The target was the 3-ketoacyl-[acyl-carrier-protein] reductase beta subunit.

Target sequence: MELNGTVSIVTGGNGGLGQRICVALAEEGSKCDVSDPAQVESLVSNVEARLGGPDILVNDAAYNKMIQFDDLDGLTYEEWCKILDINLTGPMLTTKAVAPGMRKRGRGRIVNISSIAGFAPSGSSIAYAVSKAGLNHLTRCMAVGLAPEILVNCIAPGQLEGTRATANLDPAFSRQAQLGALLKRSASKDDIADQVVAFCRTDSTTGQNLVIDAGRFFH

Starting nanobody, numbered sequentially along the chain: EVQLVESGGGLVQPGGSLRLSCAASGFTFSSYMMSWVRQAPGKGLEWIGRIGTSGTAYYNPSLKSLVTISRDNSKNTLYLQMNSLRAEDTATYYCARIAKFVAEIDYWGQGTTVTVSS

Structure prediction before any mutation:
Amino acid sequence: MELNGTVSIVTGGNGGLGQRICVALAEEGSKCDVSDPAQVESLVSNVEARLGGPDILVNDAAYNKMIQFDDLDGLTYEEWCKILDINLTGPMLTTKAVAPGMRKRGRGRIVNISSIAGFAPSGSSIAYAVSKAGLNHLTRCMAVGLAPEILVNCIAPGQLEGTRATANLDPAFSRQAQLGALLKRSASKDDIADQVVAFCRTDSTTGQNLVIDAGRFFH
Amino acid sequence: EVQLVESGGGLVQPGGSLRLSCAASGFTFSSYMMSWVRQAPGKGLEWIGRIGTSGTAYYNPSLKSLVTISRDNSKNTLYLQMNSLRAEDTATYYCARIAKFVAEIDYWGQGTTVTVSS
């Protein structure tokens, strides 16, 4: 769809990737607003009444905690619930908040930011990996439920260059992670943001999961 | 100082047409997305439509067949064309500027009143 004059909400837009996504949408003439997922329902009500939007939702807010897969004592009920609430329930609730208005206007775009951890049993914790696998499938289910007016797609990044997590890595460890990818590099935040724009422009792509990880994982 | 001044309101008969204008000053008009919003007596705000910097307009679905929003960046003017007016279209009509970096209205005009009555 045309992006100039659209209204966008990006959850977690204060993060490095979320900021880049907002910039990419704004460069296309969309008005991008950053929101805490917990406040999206009230933001949507205000935007609907005053601006008649949003037209675009990007679910980028996520929570992550390192809990080794063999450390079941560290995988507490509280951490499990927190991770799932933010990474899976959050996108469900934000989608539920925006969908009625998008349907009434006859158009909408939803892009979920997942992870390669949703496709393989790896990542910072079992709960994180499960939450992102759930988000991959939530994308498919919402695409079915919200068609034909609303298109719902997902991007699953690998390790991103220039994040706070990569800045703290031992250089030798970071090089070894890069060598595991076919392209011998980390994924680019610019490439993720460009793909968000592409998923917003397309009229025939919905329910899809796209991995951007420099050729580390195939699905 | 940012100013938005609406004009063209008044009394009009049912079935009639009216064009509202909003003169903008104190900012680079061509760089801002703009909106029209109305408020009927004793009711809440109702969004009419918004228009992007390139002139692409988006409308409230319940009003889409009745209204057209346009802009003339060379005259710093926003327009609202209304057709087939009904008594329920009686309201104060506001020109609004959408903030540059958030999805929020940051400046409102004083409004112009449209009364649809025989």

Every structure and outcome described here was computed, and none comes from a binding experiment.

## Step 1: T53A+Y58T

Both mutations lay in the binder's CDR2. T53 hydrogen-bonded to target N4, while Y58 bonded to the backbone of target E2 and N4 and lay against N4, G5, T6 and R107. The variant ranked worse than the starting design, which remained the current lead. No reliable binding geometry emerged, and the cost could not be assigned to either shortened side chain.

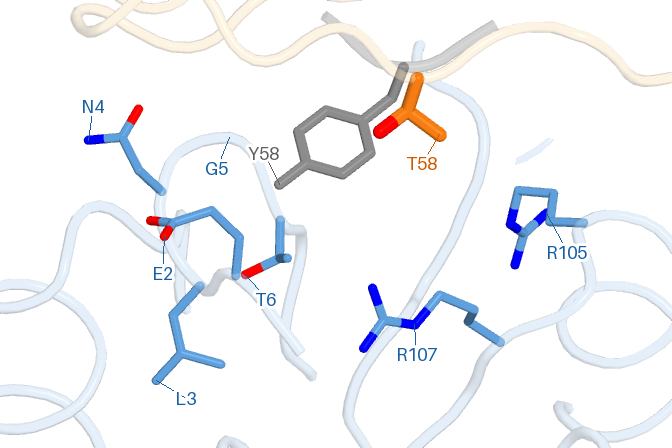
Y58T beside target E2, N4, G5, T6 and R107, with the old side chain gray, the new one orange and target residues blue. These views use one predicted model apiece and draw its polar contacts as dashes; the text goes by what most predictions agree on, which may be fewer bonds.

## Step 2: V102I

V102, in CDR3, only grazed target K31, C32 and D33. With isoleucine the design ranked about the same, so the current lead kept valine. I102 still just brushed K31 and D33, suggesting that its extra carbon found little to pack against.

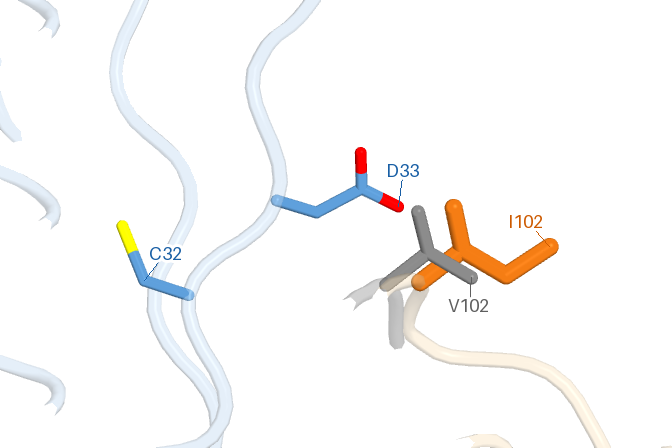
V102I next to target C32 and D33.

## Step 3: T53Y

Tyrosine replaced the CDR2 threonine whose backbone and side chain both hydrogen-bonded to target N4. The calculation strongly disfavored the mutation, and it was dropped. The complex could not be modelled with confidence, but an aromatic ring may have been too bulky beside this target loop.

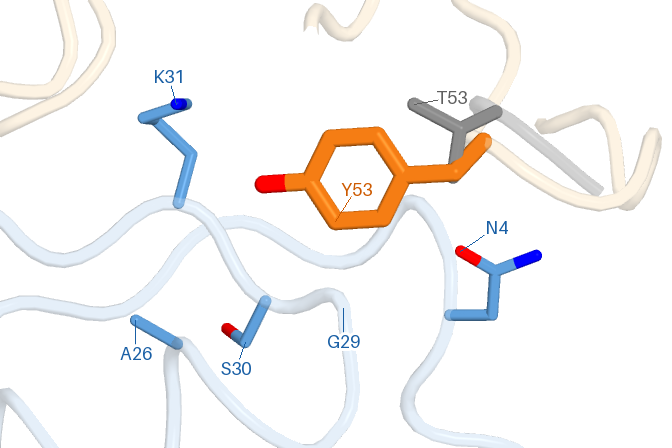
T53Y with target N4, A26, G29, S30 and K31.

## Step 4: R50V+E104Y

Binder R50, in CDR2, formed a salt bridge with target D55, rested on V7 and hydrogen-bonded to the backbone of G5, L51 and G52. E104, in CDR3, hardly reached target L51. This variant was expected to be a much weaker binder and was discarded. Its placement was uncertain. Valine can supply neither arginine's charge nor its hydrogen bonds, a plausible cause, although E104Y was not tested separately.

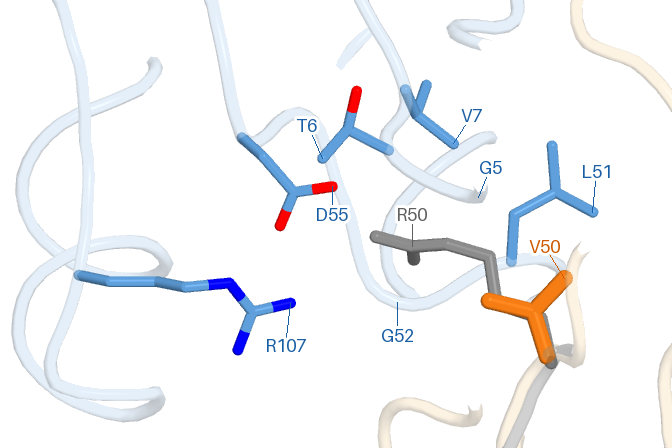
Binder R50V, overlaid on the earlier design's pose, near target G5, V7, L51, G52 and D55.

## Step 5: K100N+V102I

In CDR3, K100 hydrogen-bonded through its backbone to target K31, and V102 skimmed target K31 to D33. The pair ranked far worse, gave no dependable pose and was not kept. Because V102I alone had been neutral, K100N or its combination with I102 was the likely cause. A backbone contact did not explain why the side chain should matter.

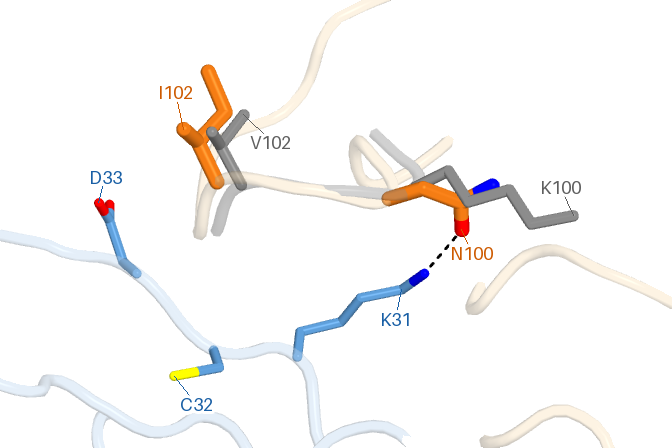
K100N+V102I alongside target K31, C32 and D33.

## Step 6: V102L

Leucine took the place of the CDR3 valine at the fringe of target K31, C32 and D33. It was disfavored by the calculation, leaving the current lead unchanged. No trustworthy contacts could be read. Valine and the tolerated isoleucine both branch at the beta carbon, unlike leucine, so that branching may have helped shape the loop.

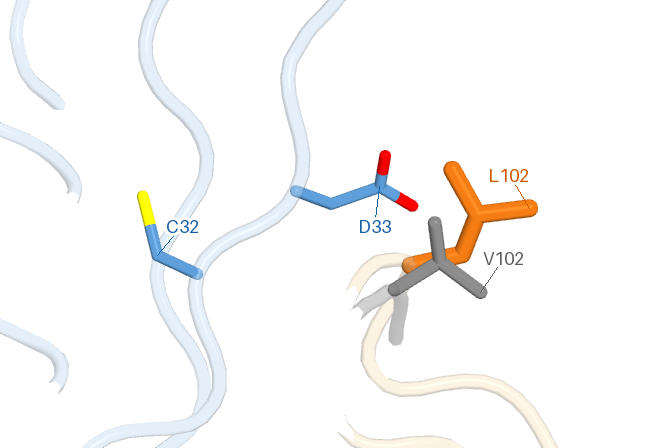
V102L, superimposed on the earlier design's pose, by target C32 and D33.

## Step 7: S35I+Y58V

S35, in CDR1, made only glancing contact with target R50. Y58, in CDR2, covered target N4, G5, T6 and R107 and bonded to the backbone of E2 and N4. The double mutant ranked better and became the current lead.

I35 packed against target L51, while V58 only grazed target G5 and R105. Binder T56 gained packing on target N4, binder W47 lost its bond to the target L51 backbone, and binder R50 came near the like-charged target R105. The tyrosine's contacts were evidently dispensable, but this step alone could not show which mutation helped.

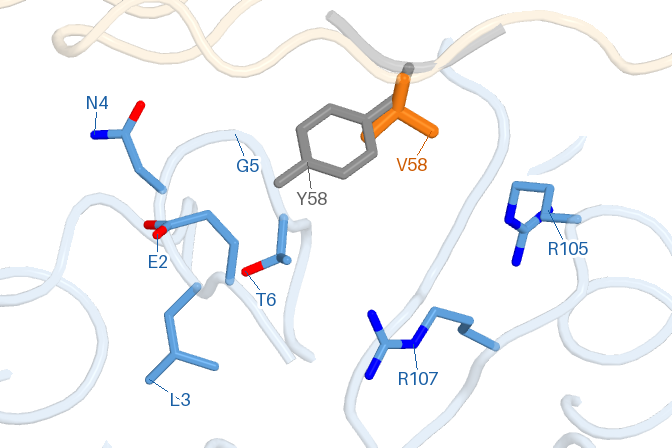
Y58V among target E2, N4, G5, R105 and R107.

## Step 8: S54G+A103I

S54, in CDR2, hydrogen-bonded to target N4 through both backbone and side chain. A103, in CDR3, touched target D33 and made a backbone hydrogen bond to it. The calculation favored the variant, and both mutations were carried forward.

I103 gave up that bond but reached target V7, V47 and L51 as well as D33. G54 kept its backbone bond to target N4 and binder T56 gained one, while binder T53 lost its bonds to N4 and binder I98 left target L51. Covering the hydrophobic patch between the target's strand and helix was a plausible benefit, though S54G may also have contributed.

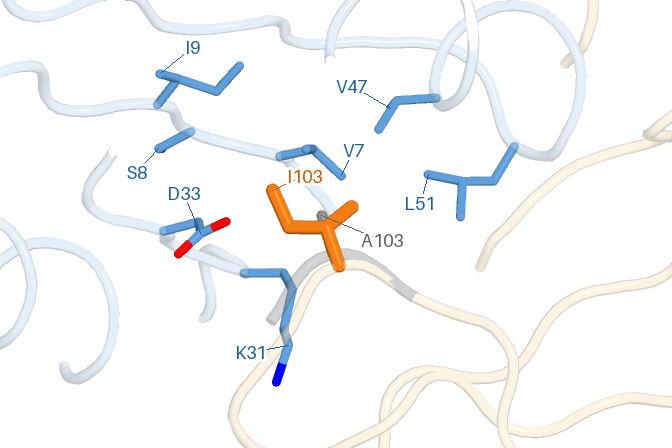
A103I with target V7, D33, V47 and L51.

## Step 9: M33L

M33, in CDR1, lay against target G5 and K31. Leucine here was expected to give a much weaker binder, so methionine stayed. L33 still touched G5 but no longer K31. The long, flexible methionine probably spanned a gap that a shorter, branched side chain could not.

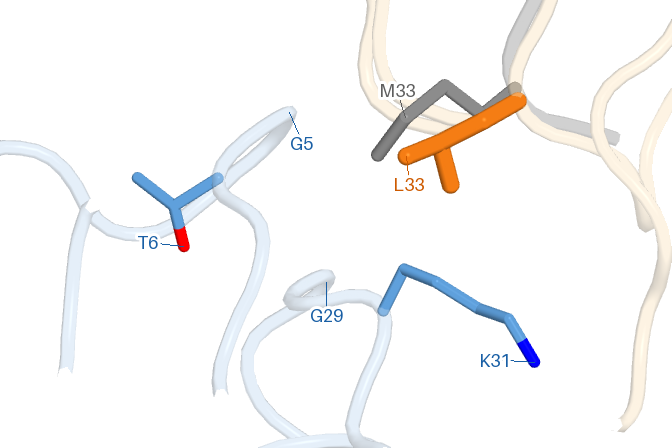
M33L near target G5, T6, G29 and K31.

## Step 10: R50K+I103F

Binder R50 tied CDR2 to target D55 and the backbone of G5, L51 and G52, and I103 in CDR3 sat on target V7, D33, V47 and L51. The variant ranked far worse than the current lead and was set aside. No convincing complex was obtained. Lysine keeps the charge but lacks arginine's spread of hydrogen-bond donors, and phenylalanine may have crowded the patch; either could have been responsible.

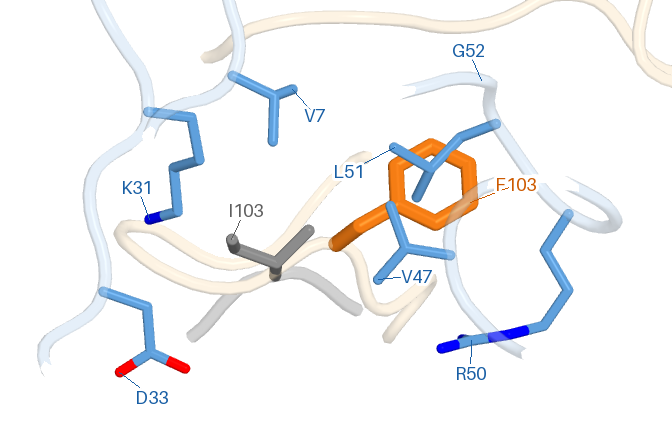
I103F, placed on the earlier design's pose, with target V7, D33, V47 and L51.

## Step 11: G52I+I98L

Binder G52, in CDR2, lightly touched target N4 and G5, and I98, in CDR3, leaned on target K31. The pair was heavily disfavored by the calculation and was dropped. Its binding mode was unresolved. There may have been no room for a branched side chain in place of glycine, but an effect of I98L could not be excluded.

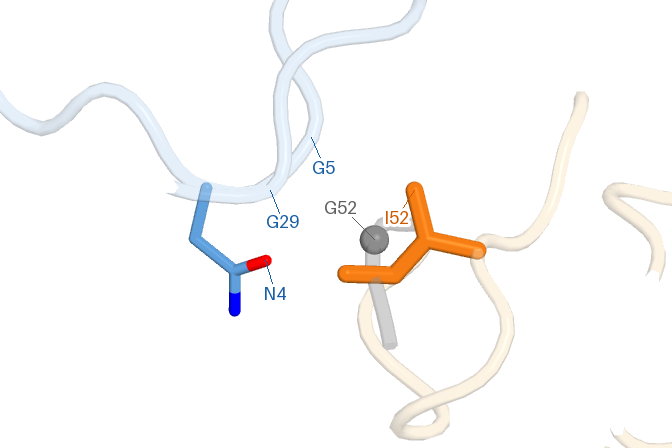
Binder G52I beside target N4, G5 and G29.

## Step 12: K100P

Proline replaced the CDR3 lysine whose backbone bonded to target K31. The design ranked worse, and the current lead retained lysine. P100 preserved the bond, so the contacts did not explain the decline. Together with step 5, the result hinted that this residue influenced the loop's conformation.

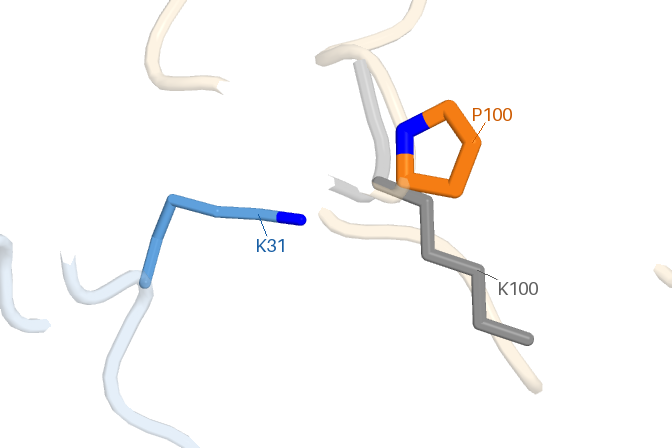
K100P next to target K31.

## Step 13: T56R+A99G

T56, in CDR2, packed against target E2 and N4 and made a backbone bond to N4. A99, in CDR3, made a backbone bond to target K31. The variant was expected to be a weaker binder and was not adopted.

Those contacts all survived, and R56 added a salt bridge to target E2 and a hydrogen bond to its backbone, while approaching target R107. Repulsion from R107, or a CDR3 loosened by glycine, may have outweighed the new bonds.

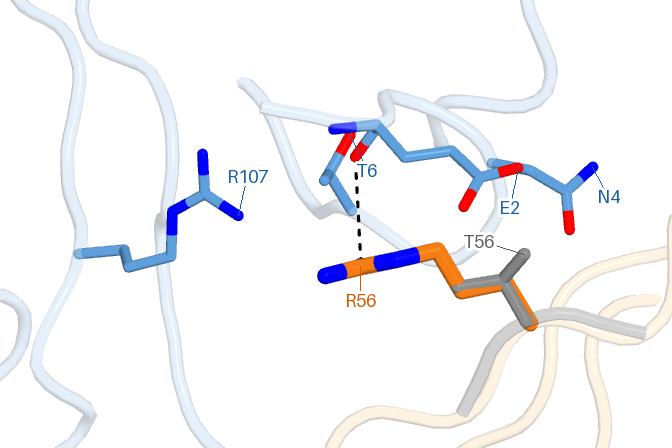
T56R with target E2, N4, T6 and R107.

## Step 14: I35S

This mutation restored the original CDR1 serine in place of I35, which rested on target L51. The reversion was favored by the calculation and became the current lead.

S35 now hydrogen-bonded to the backbone of target R50. Binder framework residues V37 and L45 gained packing on that arginine, and W47 formed a backbone-to-backbone bond with target A49. Bonds from binder R50 to target G52 and from binder A99 to target K31 were lost. The smaller residue probably let the framework settle against the target helix. In hindsight, Y58V was the likelier source of the gain in step 7, although the surrounding sequence had since changed.

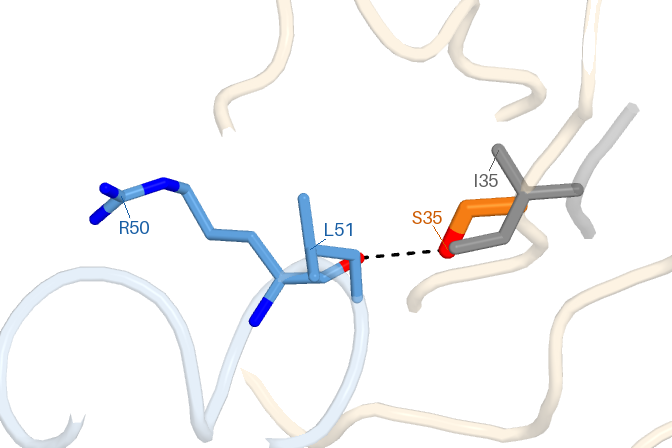
I35S beside target R50 and L51.

## Step 15: M33I+R50H

M33, in CDR1, bridged target G5 and K31. Binder R50, in CDR2, paired with target D55, touched V7 and bonded to the backbone of G5, L51 and G53. Replacing both gave a design that ranked far worse and was discarded. It could not be positioned reliably. Both new side chains were shorter, and lost reach would fit the earlier results at these positions, but their shares could not be separated.

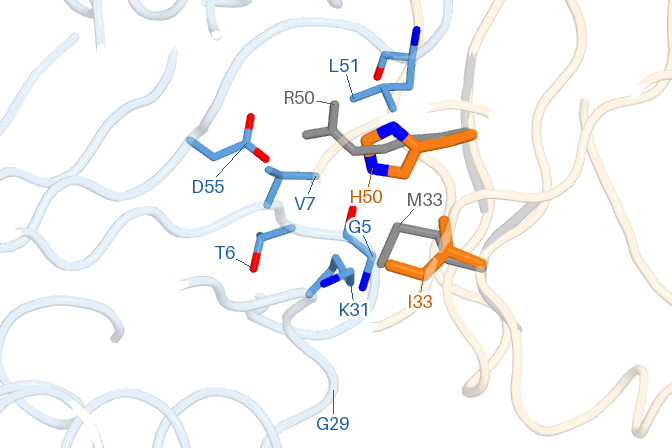
Binder M33I+R50H, overlaid on the earlier design's pose, with target G5, V7, K31, L51 and D55.

## Step 16: I103W+E104F

In CDR3, I103 by now contacted target V7, D33, L43, V47 and L51, while E104 only skirted V47 and L51. The calculation strongly disfavored the two aromatics, and the current lead stood. No firm pose was found. As in step 10, a ring at position 103 may have been too large, though each variant carried another mutation. Likewise, both variants that replaced E104 fared poorly, so the glutamate may have mattered despite its scant contact.

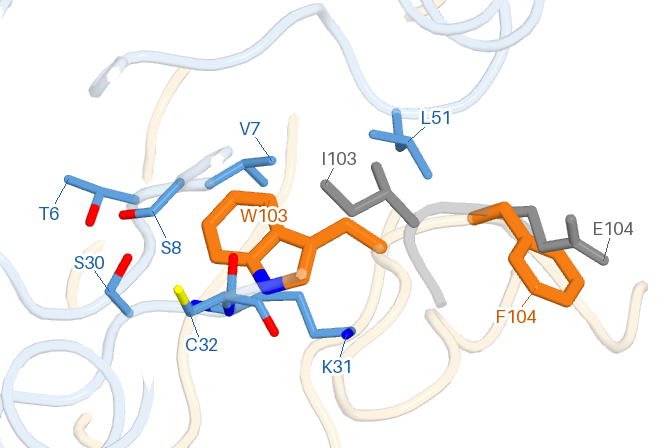
I103W+E104F, set onto the earlier design's pose, near target V7, S8, K31, C32 and L51.

## Step 17: Y59N+I105L

Y59, in CDR2, brushed target R105, and I105, in CDR3, packed against target R50 and L51. A weaker binder was expected from this pair, and neither mutation was kept. N59 had no consistent target contact, while L105 retained both partners. Binder R50 lost its bond to the target G53 backbone, and binder W108 came away from target R50. Either mutation may have subtly shifted how the nanobody sat.

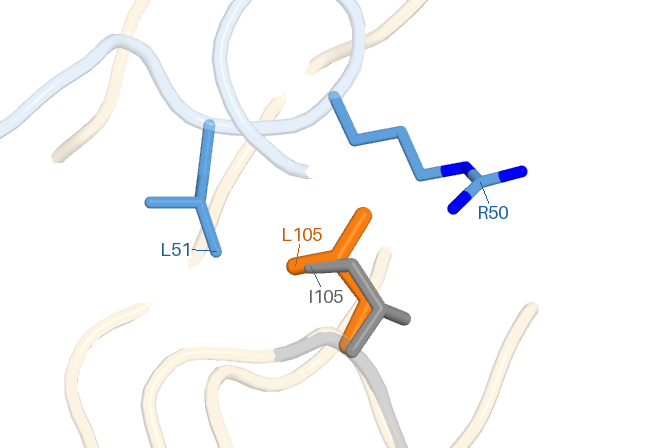
I105L against target R50 and L51.

## The resulting design

The best design overall was the lead from step 14, carrying S54G+Y58V+A103I. It ranked far better than the start, and its interface was predicted with confidence.

Final sequence: EVQLVESGGGLVQPGGSLRLSCAASGFTFSSYMMSWVRQAPGKGLEWIGRIGTGGTAVYNPSLKSLVTISRDNSKNTLYLQMNSLRAEDTATYYCARIAKFVIEIDYWGQGTTVTVSS

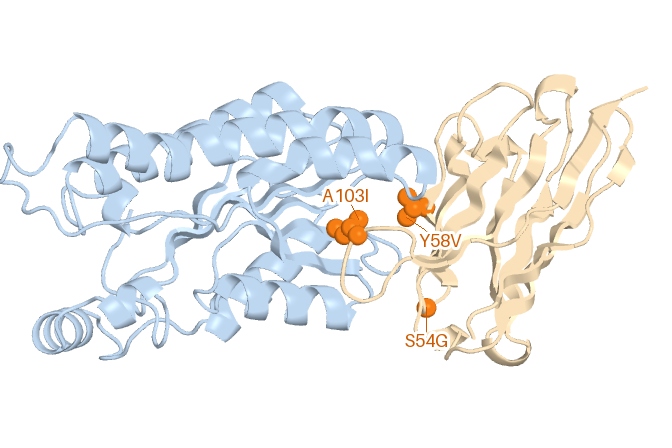
The whole final complex, with the target pale blue, the binder pale orange and the side chains that differ from the start as orange spheres.

## What the predictions favored

The predictions favored a medium-sized aliphatic side chain at binder position 103, where isoleucine covered target V7, L43, V47 and L51. They also favored arginine at binder position 50, which reached target D55 and the nearby loop backbones, and methionine at 33, which spanned target G5 and K31. Of these preferences, only that for methionine was isolated by a single mutation.

At the end of the target helix, around A49 to L51, a small polar serine was preferred at binder position 35, with binder V37, L45, W47, I105 and W108 supplying the packing. Target N4 was held largely by the backbone of binder G54 to T56, and target K31 by the backbone of binder K100 and V102. Lysine was still preferred at 100, a beta-branched residue suited 102, and valine sufficed at 58.

The calculations argued against leucine at binder positions 33 or 102, tyrosine at 53, and proline or probably asparagine at 100. With less certainty, because the mutations came in pairs, they also argued against replacing binder R50, adding bulk at 52, or placing aromatic rings at 103 and 104.